Side-chain changes in a nanobody designed against ribosomal protein uS11

The target was the bacterial small ribosomal subunit protein uS11: MTDKAQKSKLGKVYISASFNNTLVTVTNDKGDAISWGSSGSVGFKGTRKSTPFAATTAVEKVIKKAKENGVEEVEIYVKGPGPGRDAALRAIRASGVRISQIADVTPMPHNGPRPKKKRRV

The starting nanobody, numbered sequentially along its chain, was: QVQLVESGGGMVQPGGSLRLSCAASGFSIRYALTSWVRRAPGKGPEWVSTIPGPRNTTNYADSVKGRFTISRDNAKNTLYLQMNSLKPEDTALYYCAAYEIALMELHWGQGTQVTVSS

Structure prediction before any mutation:
């Protein structure tokens, strides 16, 4: 990190995609939350089931709020293999914010010394 | 080392008020989404309210809107729930939950009992 954080134009997006819920949180560069949403309940209203469509809707609201707060560029951190994961990433790409990084931090079980040669572990 | 400790529960008459506190240690609630969740006897957990940080975009379950107020004090690392106009159906074990945003990890407290009866 530099000695001096830039203005709040830079944000971080955290996507937690479990089988039951996709939780999306946007923070500023200092880690303070700007906006958040969940596919199980957009803004925690109602009893909607987690779906790719609900994840898309949650991201759209979360990113709109972040843009209203000056966010123009984001780093994305995604965790978990849930059904809303790809929908959330596609919605972020469609939102028009610049994406400087995407990191998948999903814990993976490890069996044996090294995975076989594959495109991805 | 991460710990959430709730306090402030007790027995109260219908129409009364209580304020719950949740003291966090081992991490900073400034960088967490913090929530109250309750479990009534014989029922599953019910989400009550979430506060995402100092910007105070708060959300409440319909059953508590207008009666409960969530707040937090980042300097004291403590989450609060002010409960007014309490009803017998608010009787439950109230849990504090904290979602550390950057770790994407959820922590729970042990709960504090609230009992509303005549």

All structures and binding changes below were computed by a model that scores predicted interfaces, and none was measured.

Round 1 made Tyr31Glu/Leu33Ile in CDR1 of the starting design, the first baseline, and the result was far inferior by the score. Binder Tyr31 had rested against target Gly31, and binder Leu33 against target Leu23 and Trp36. The variant could not be placed reliably. A new negative charge near target Asp32, or branching closer to the backbone at position 33, may have spoiled the fit.

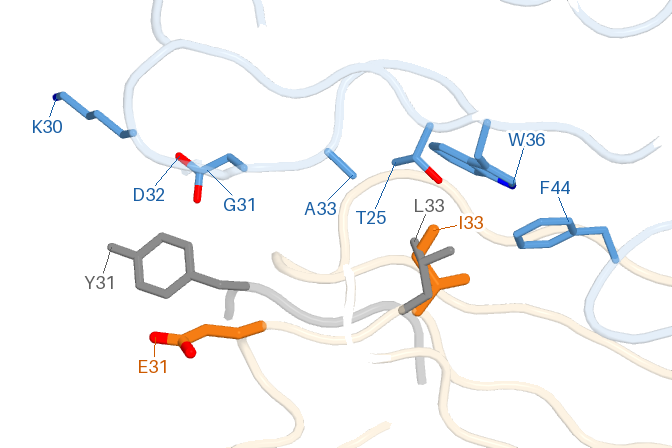
Tyr31Glu/Leu33Ile, with old side chains in gray, new ones in orange and target residues, including Gly31, Asp32 and Trp36, in blue. Only one of the repeated predictions is pictured each time, with dashes for its possible hydrogen bonds; the text goes by what most predictions agree on, which may be fewer bonds.

Round 2 tried Pro52Glu/Ile101Leu, which also scored far below the baseline. In CDR2, Pro52 had lain against target Trp36, while Ile101 in CDR3 had touched the target's strand residues Tyr14, Thr25 and Thr27. No trustworthy complex emerged. Leucine preserves hydrophobicity but alters shape, and glutamate puts a charge at a nonpolar contact, so either could have been responsible.

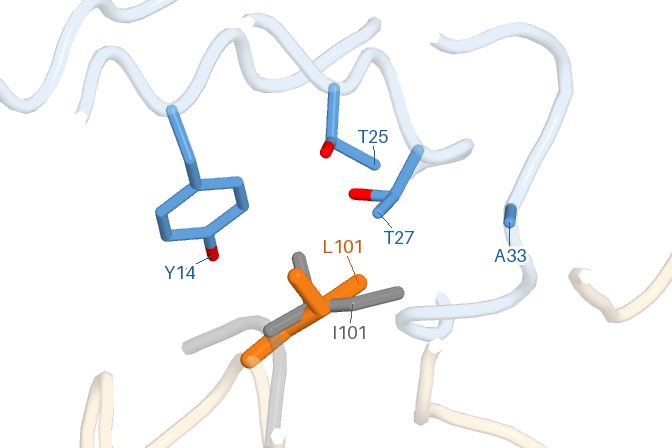
Ile101Leu laid onto the baseline pose, beside target Tyr14, Thr25 and Thr27.

In round 3, Tyr31Gln/Met104Glu was much inferior by the score. Met104 in CDR3 had nestled among target Tyr14, Ile15, Ser16, Tyr77 and Lys79, with a backbone hydrogen bond to that lysine. The variant's position was uncertain, but burying a carboxylate there plausibly cost more than the nearby lysine could repay. Losing Tyr31 from target Gly31 may have contributed.

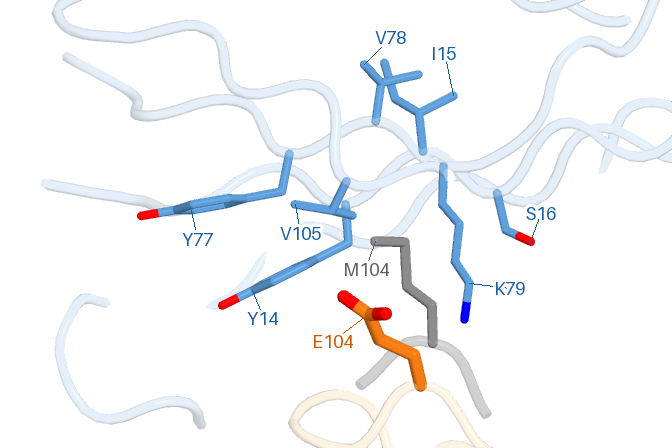
Met104Glu superimposed on the baseline pose, among target Tyr14, Tyr77 and Lys79.

Round 4 paired Arg30Asn/Ile101Leu and lost by a wide margin. Arg30 in CDR1 had formed a salt bridge with target Asp32, which neutral asparagine cannot reproduce. Both variants carrying Leu101 had now failed to settle into a clear orientation, casting suspicion on that conservative change without isolating it.

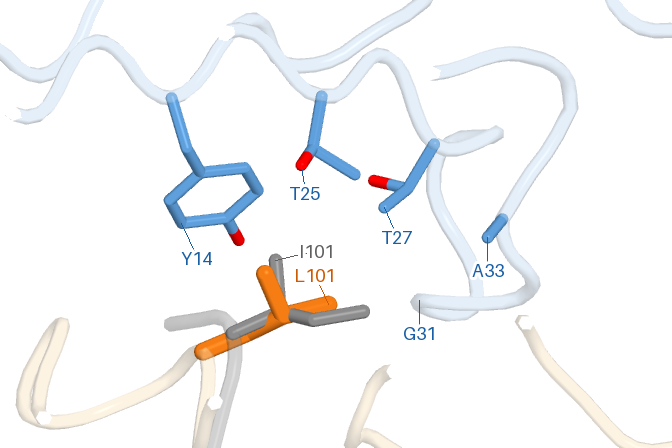
Ile101Leu with target Tyr14, Thr25, Thr27 and Ala33.

Round 5 introduced Tyr31Arg/Pro52Asp, and the score rated it inferior. Arg31 traded the tyrosine's contact with target Gly31 for a hydrogen bond to the backbone of target Lys30. Asp52 stayed against target Trp36 and added a hydrogen bond to it, and the nanobody shifted. The new bonds perhaps failed to cover the cost of stripping water from charged groups.

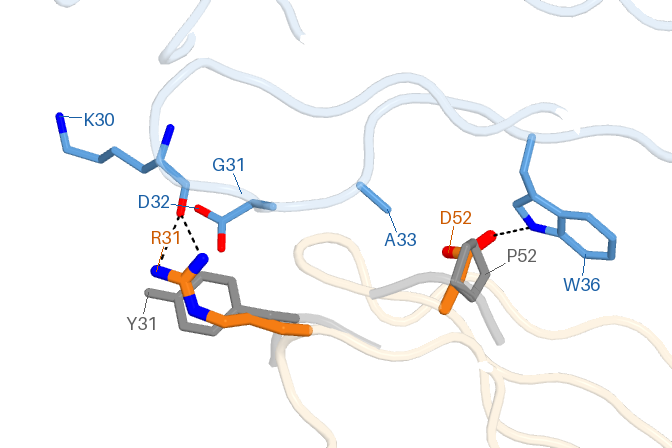
Tyr31Arg/Pro52Asp near target Lys30, Gly31 and Trp36.

With Arg30Tyr/Ile101His, round 6 came out greatly inferior. The pair removed the charge that had met target Asp32 and put a polar ring where isoleucine had fitted against target Tyr14, Thr25 and Thr27. Without a dependable structure, the damage could not be traced further.

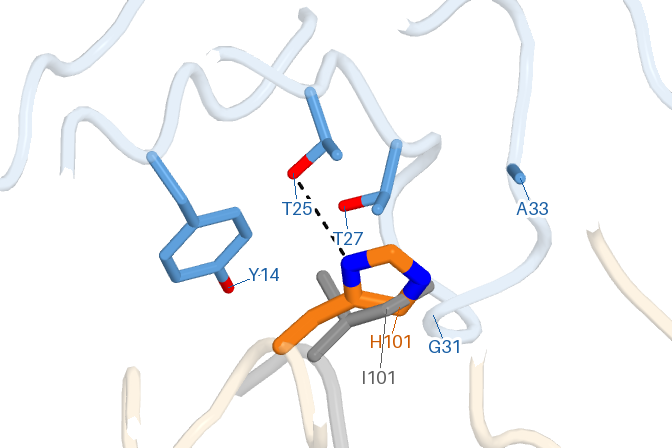
Ile101His alongside target Tyr14, Thr25 and Thr27.

Round 7 changed CDR3 with Ala102Trp/Met104Asp and was far inferior by the score. Both original residues had touched target Tyr14, and the model found no convincing arrangement for their replacements. Short, charged aspartate seemed a poor substitute for methionine's long nonpolar chain, and tryptophan may have crowded the alanine's site.

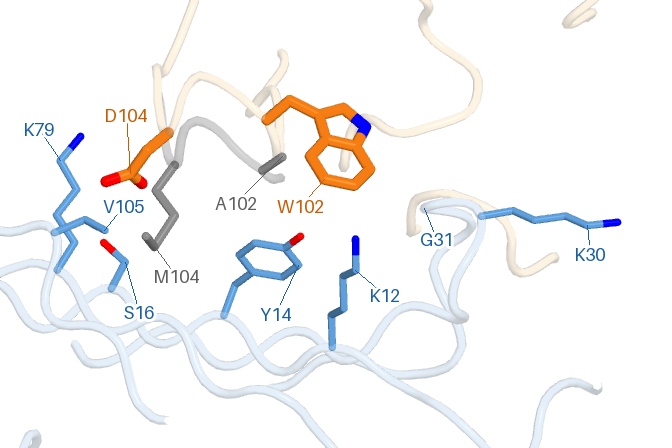
Ala102Trp/Met104Asp overlaid on the baseline pose, near target Tyr14, Ser16 and Lys79.

Round 8 changed CDR3 with Ala97Leu/Leu106Phe and was superior by the score. Neither old residue had made steady contact with the target. Now Leu97 reached the target's loop residues Gly43 and Phe44, and Phe106 met target Leu23 and Phe44. Binder Val37 and Trp47 also gained contact with target Gly43, and binder Ser35 hydrogen-bonded to its backbone, although Met104 lost touch with target Ser16. The larger hydrophobic side chains probably filled spare room around target Phe44. Both changes entered the baseline.

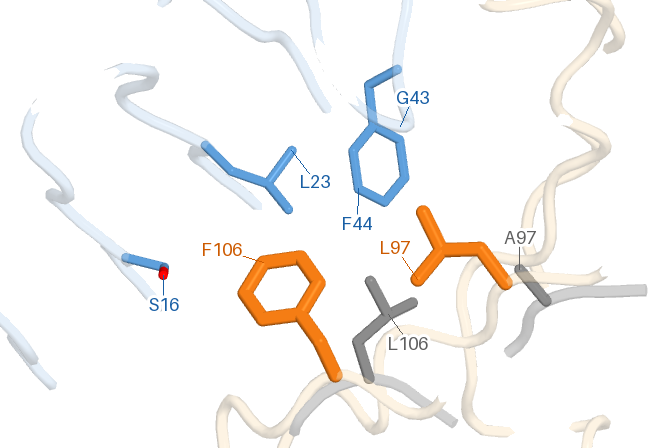
Ala97Leu/Leu106Phe with target Ser16, Leu23, Gly43 and Phe44.

Against that baseline, Ile101Asn/Met104Phe in round 9 scored far lower. Ile101 and Met104 had both leaned on target Tyr14, with the methionine also reaching target Tyr77 and Lys79. The variant had no well-defined binding mode. Asparagine offers less nonpolar surface, and a rigid phenyl ring may not have followed the contour that flexible methionine did.

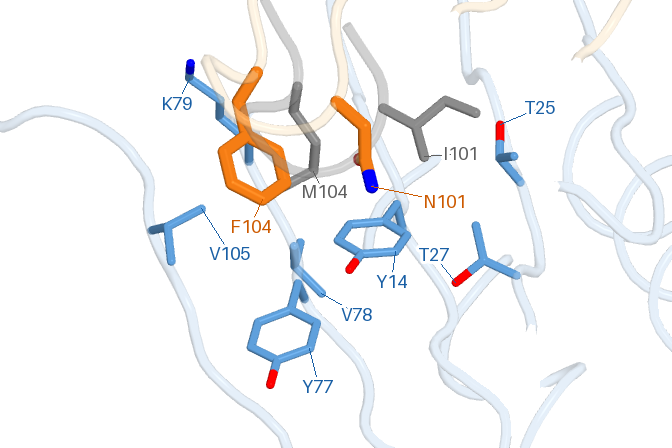
Ile101Asn/Met104Phe mapped onto the baseline pose, by target Tyr14, Thr25, Tyr77 and Lys79.

Round 10, Ala102Ile/Met104Tyr, was heavily inferior as well. It enlarged two residues that had both contacted target Tyr14. Crowding was one possible cause, but the predicted complex was too uncertain to show it.

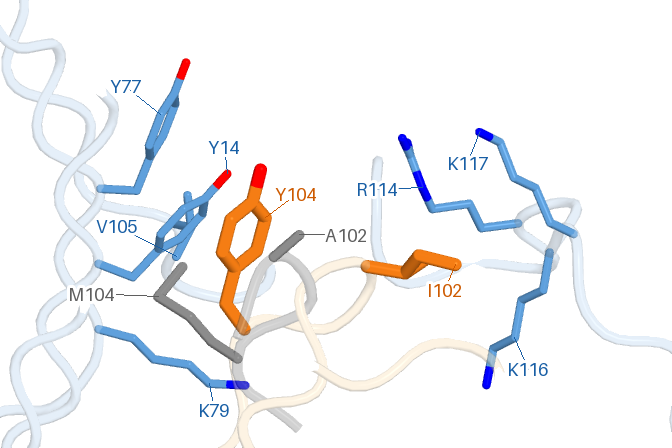
Ala102Ile/Met104Tyr near target Tyr14, Tyr77 and Lys79.

For round 11 the changes were Leu33Ser/Tyr99Asp, and the score fell steeply. Binder Leu33 had contacted target Leu23, Trp36 and Phe44, while Tyr99 in CDR3 had covered target Ser16, Leu23 and Phe44. No reliable placement remained. Two small polar residues presumably left this largely hydrophobic patch without a matching surface.

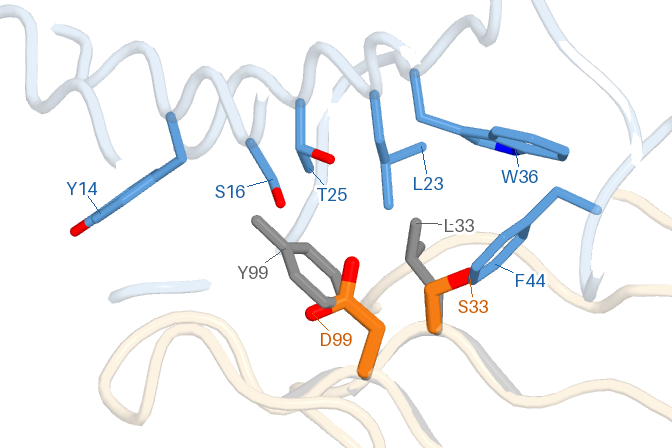
Leu33Ser/Tyr99Asp set onto the baseline pose, with target Leu23, Trp36 and Phe44.

Round 12 put Pro54Val/Arg55Met into CDR2, giving a design superior by the score. Pro54 had touched target Asp32, and Val54 kept that contact while adding target Asp3, Ala5 and Ala33. Arg55 had only grazed target Ala33 and Asn69, whereas Met55 lay against target Ala33 and Ile34. Elsewhere, Met104 picked up target Ile15, Ser16 and Val78, and binder Leu103 lost its backbone hydrogen bond to target Lys79. Broader packing may have explained the gain, and the pair was carried forward.

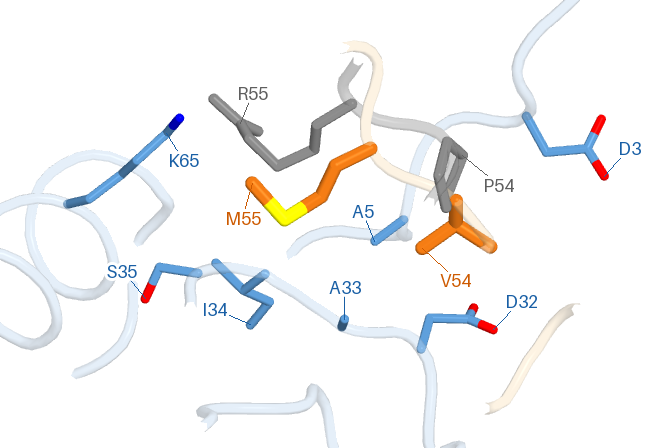
Pro54Val/Arg55Met beside target Asp3, Ala5, Asp32, Ala33 and Ile34.

In round 13, Ala102Ile/Met104Trp proved inferior to the new baseline. Ile102 sat against target Tyr14, which alanine had merely brushed. Trp104 kept methionine's packing partners and added target Val105, but lacked the backbone hydrogen bond to target Lys79. Among other adjustments, Arg30 lost a salt bridge to target Asp3 and Tyr99 left target Ser16, while binder Thr57 reached target Trp36. A large ring could apparently fit at 104, though perhaps at the expense of the loop's alignment.

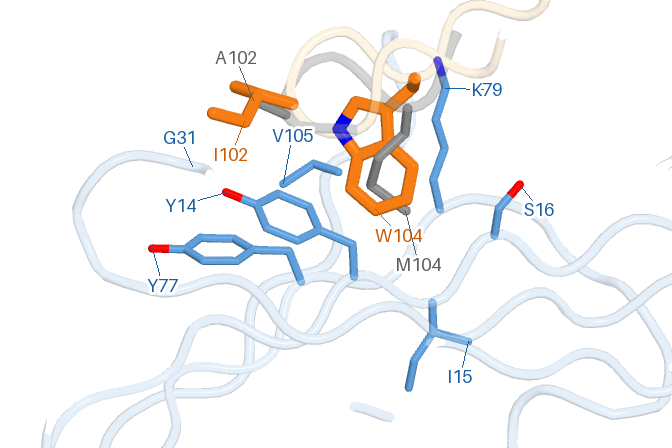
Ala102Ile/Met104Trp among target Tyr14, Tyr77, Lys79 and Val105.

Round 14 tested Arg30Lys/Met55Arg, which scored as superior and became the baseline. Arg30 had formed salt bridges with target Asp3 and Asp32, yet Lys30 found no lasting partner. The restored Arg55 kept methionine's contact with target Ile34 and hydrogen-bonded to Asn69 in a target helix. Leu103 regained its backbone bond to target Lys79 and Phe106 reached target Ser16, while Tyr31 and Met104 shed some packing. The hydrogen bonds may have outweighed the salt bridges, which often contribute little when exposed to water, but neither change could be credited alone.

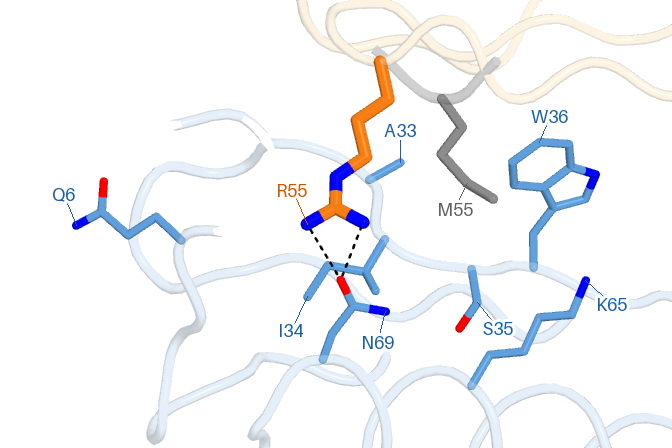
Met55Arg with target Ala33, Ile34 and Asn69.

Leu33Ile/Ile101Ser, in round 15, was far inferior by the score. Binder Leu33 had been seated against target Trp36 and Phe44, and Ile101 against target Tyr14, Thr25 and Thr27. The model could not position the variant with confidence. Serine probably gave up much of the strand packing, and isoleucine may have presented the wrong shape to the aromatic pair.

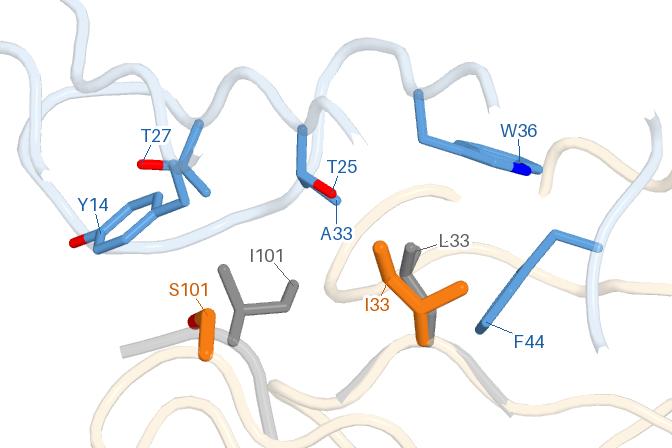
Leu33Ile/Ile101Ser laid over the baseline pose, near target Tyr14, Thr25, Trp36 and Phe44.

Round 16 made Leu33Val/Leu97Ile and landed far below the baseline. Val33 held on to target Trp36 but lost Phe44, and Ile97 no longer made steady contact with target Gly43 or Phe44. Binder Trp47 also came away from target Gly43, and contacts gained elsewhere did not compensate. Both replacements are hydrophobic but branch at the beta carbon, suggesting that leucine's shape and reach mattered near this loop.

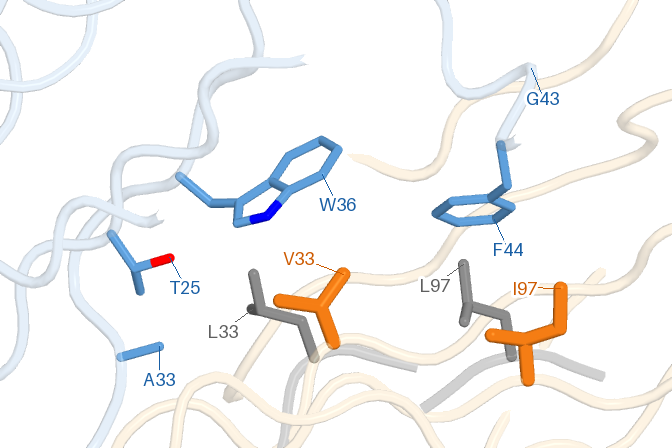
Leu33Val/Leu97Ile beside target Trp36, Gly43 and Phe44.

Round 17 brought Pro52Leu/Ile101Trp, judged much inferior by the score. Leu52 still met target Trp36, Trp101 still met target Tyr14, Thr25 and Thr27, and both added target Ala33. Binder Leu33 gained target Leu23, while Phe106 lost target Ser16. These contacts did not explain so large a drop.

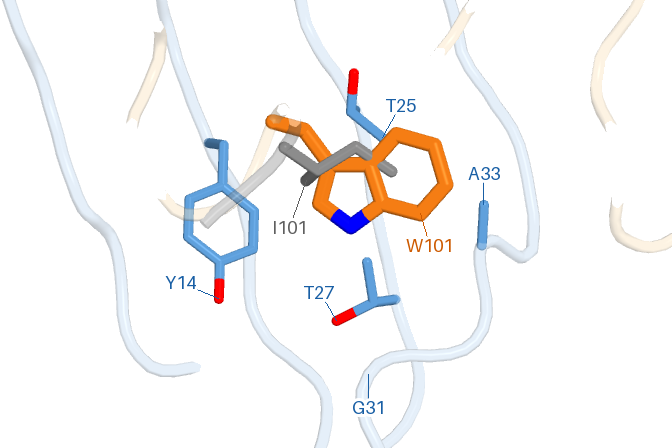
Ile101Trp with target Tyr14, Thr25, Thr27 and Ala33.

In round 18, Leu103Ser/Phe106Trp was inferior by a large margin. Ser103 preserved the backbone hydrogen bond to target Lys79, and Trp106 retained target Leu23 and Phe44 but lost Ser16. Binder Tyr31 returned to target Gly31. Such modest differences left the size of the loss unexplained.

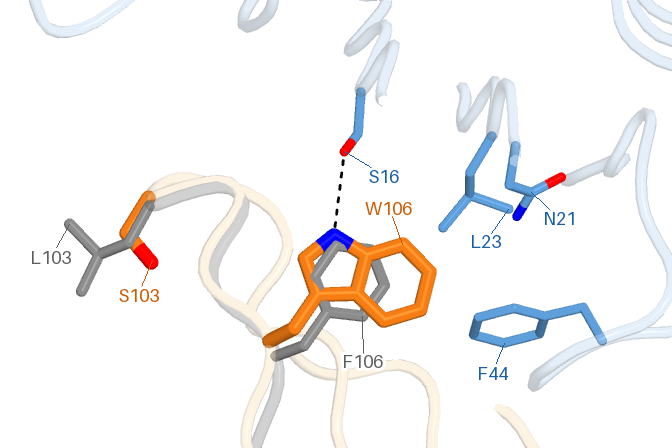
Leu103Ser/Phe106Trp with target Ser16, Leu23 and Phe44.

The best design overall came from round 14 and was far superior to the start by the score, with a confidently predicted interface. It carried Arg30Lys/Pro54Val/Ala97Leu/Leu106Phe, position 55 having returned to arginine.

Its sequence was: QVQLVESGGGMVQPGGSLRLSCAASGFSIKYALTSWVRRAPGKGPEWVSTIPGVRNTTNYADSVKGRFTISRDNAKNTLYLQMNSLKPEDTALYYCLAYEIALMEFHWGQGTQVTVSS

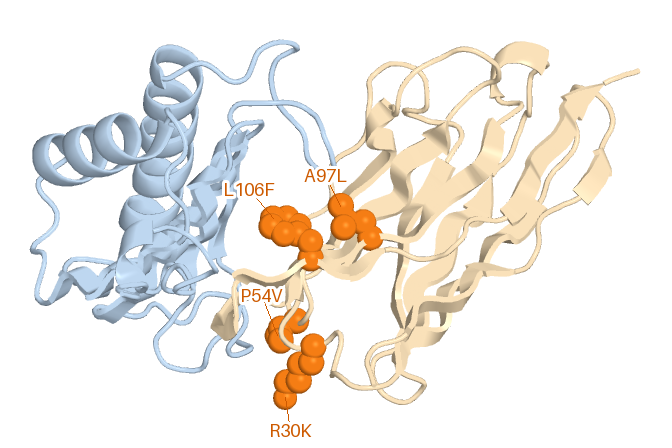
The whole final complex, with the target in pale blue, the nanobody in pale orange and side chains that differ from the start as orange spheres.

The predictions favored a closely fitted hydrophobic surface over target Leu23, Trp36, Gly43 and Phe44. On the binder, that meant leucines at 33 and 97 and aromatic rings at Tyr99 and Phe106, supported by Trp47, Thr50 and Pro52. Along the target strands around Tyr14, they favored isoleucine at 101 and flexible methionine at 104. Hydrogen bonds completed the fit, from the backbone of binder 103 and 104 to target Lys79, from binder Ser35 to target Gly43, and from Arg55, next to Val54, to target Asn69. A salt bridge from binder position 30 was dispensable in the best design.

The predictions disfavored variants with acidic residues at binder positions 52, 99 or 104, beta-branched replacements for the two leucines, aromatic rings at 104, or any tested substitute for Ile101. Because every change came paired with another, these preferences for single positions remained inferences. Overall, modelled binding improved when side chains filled apparently unused space, while extra contacts alone did not rescue changes to positions that already fitted.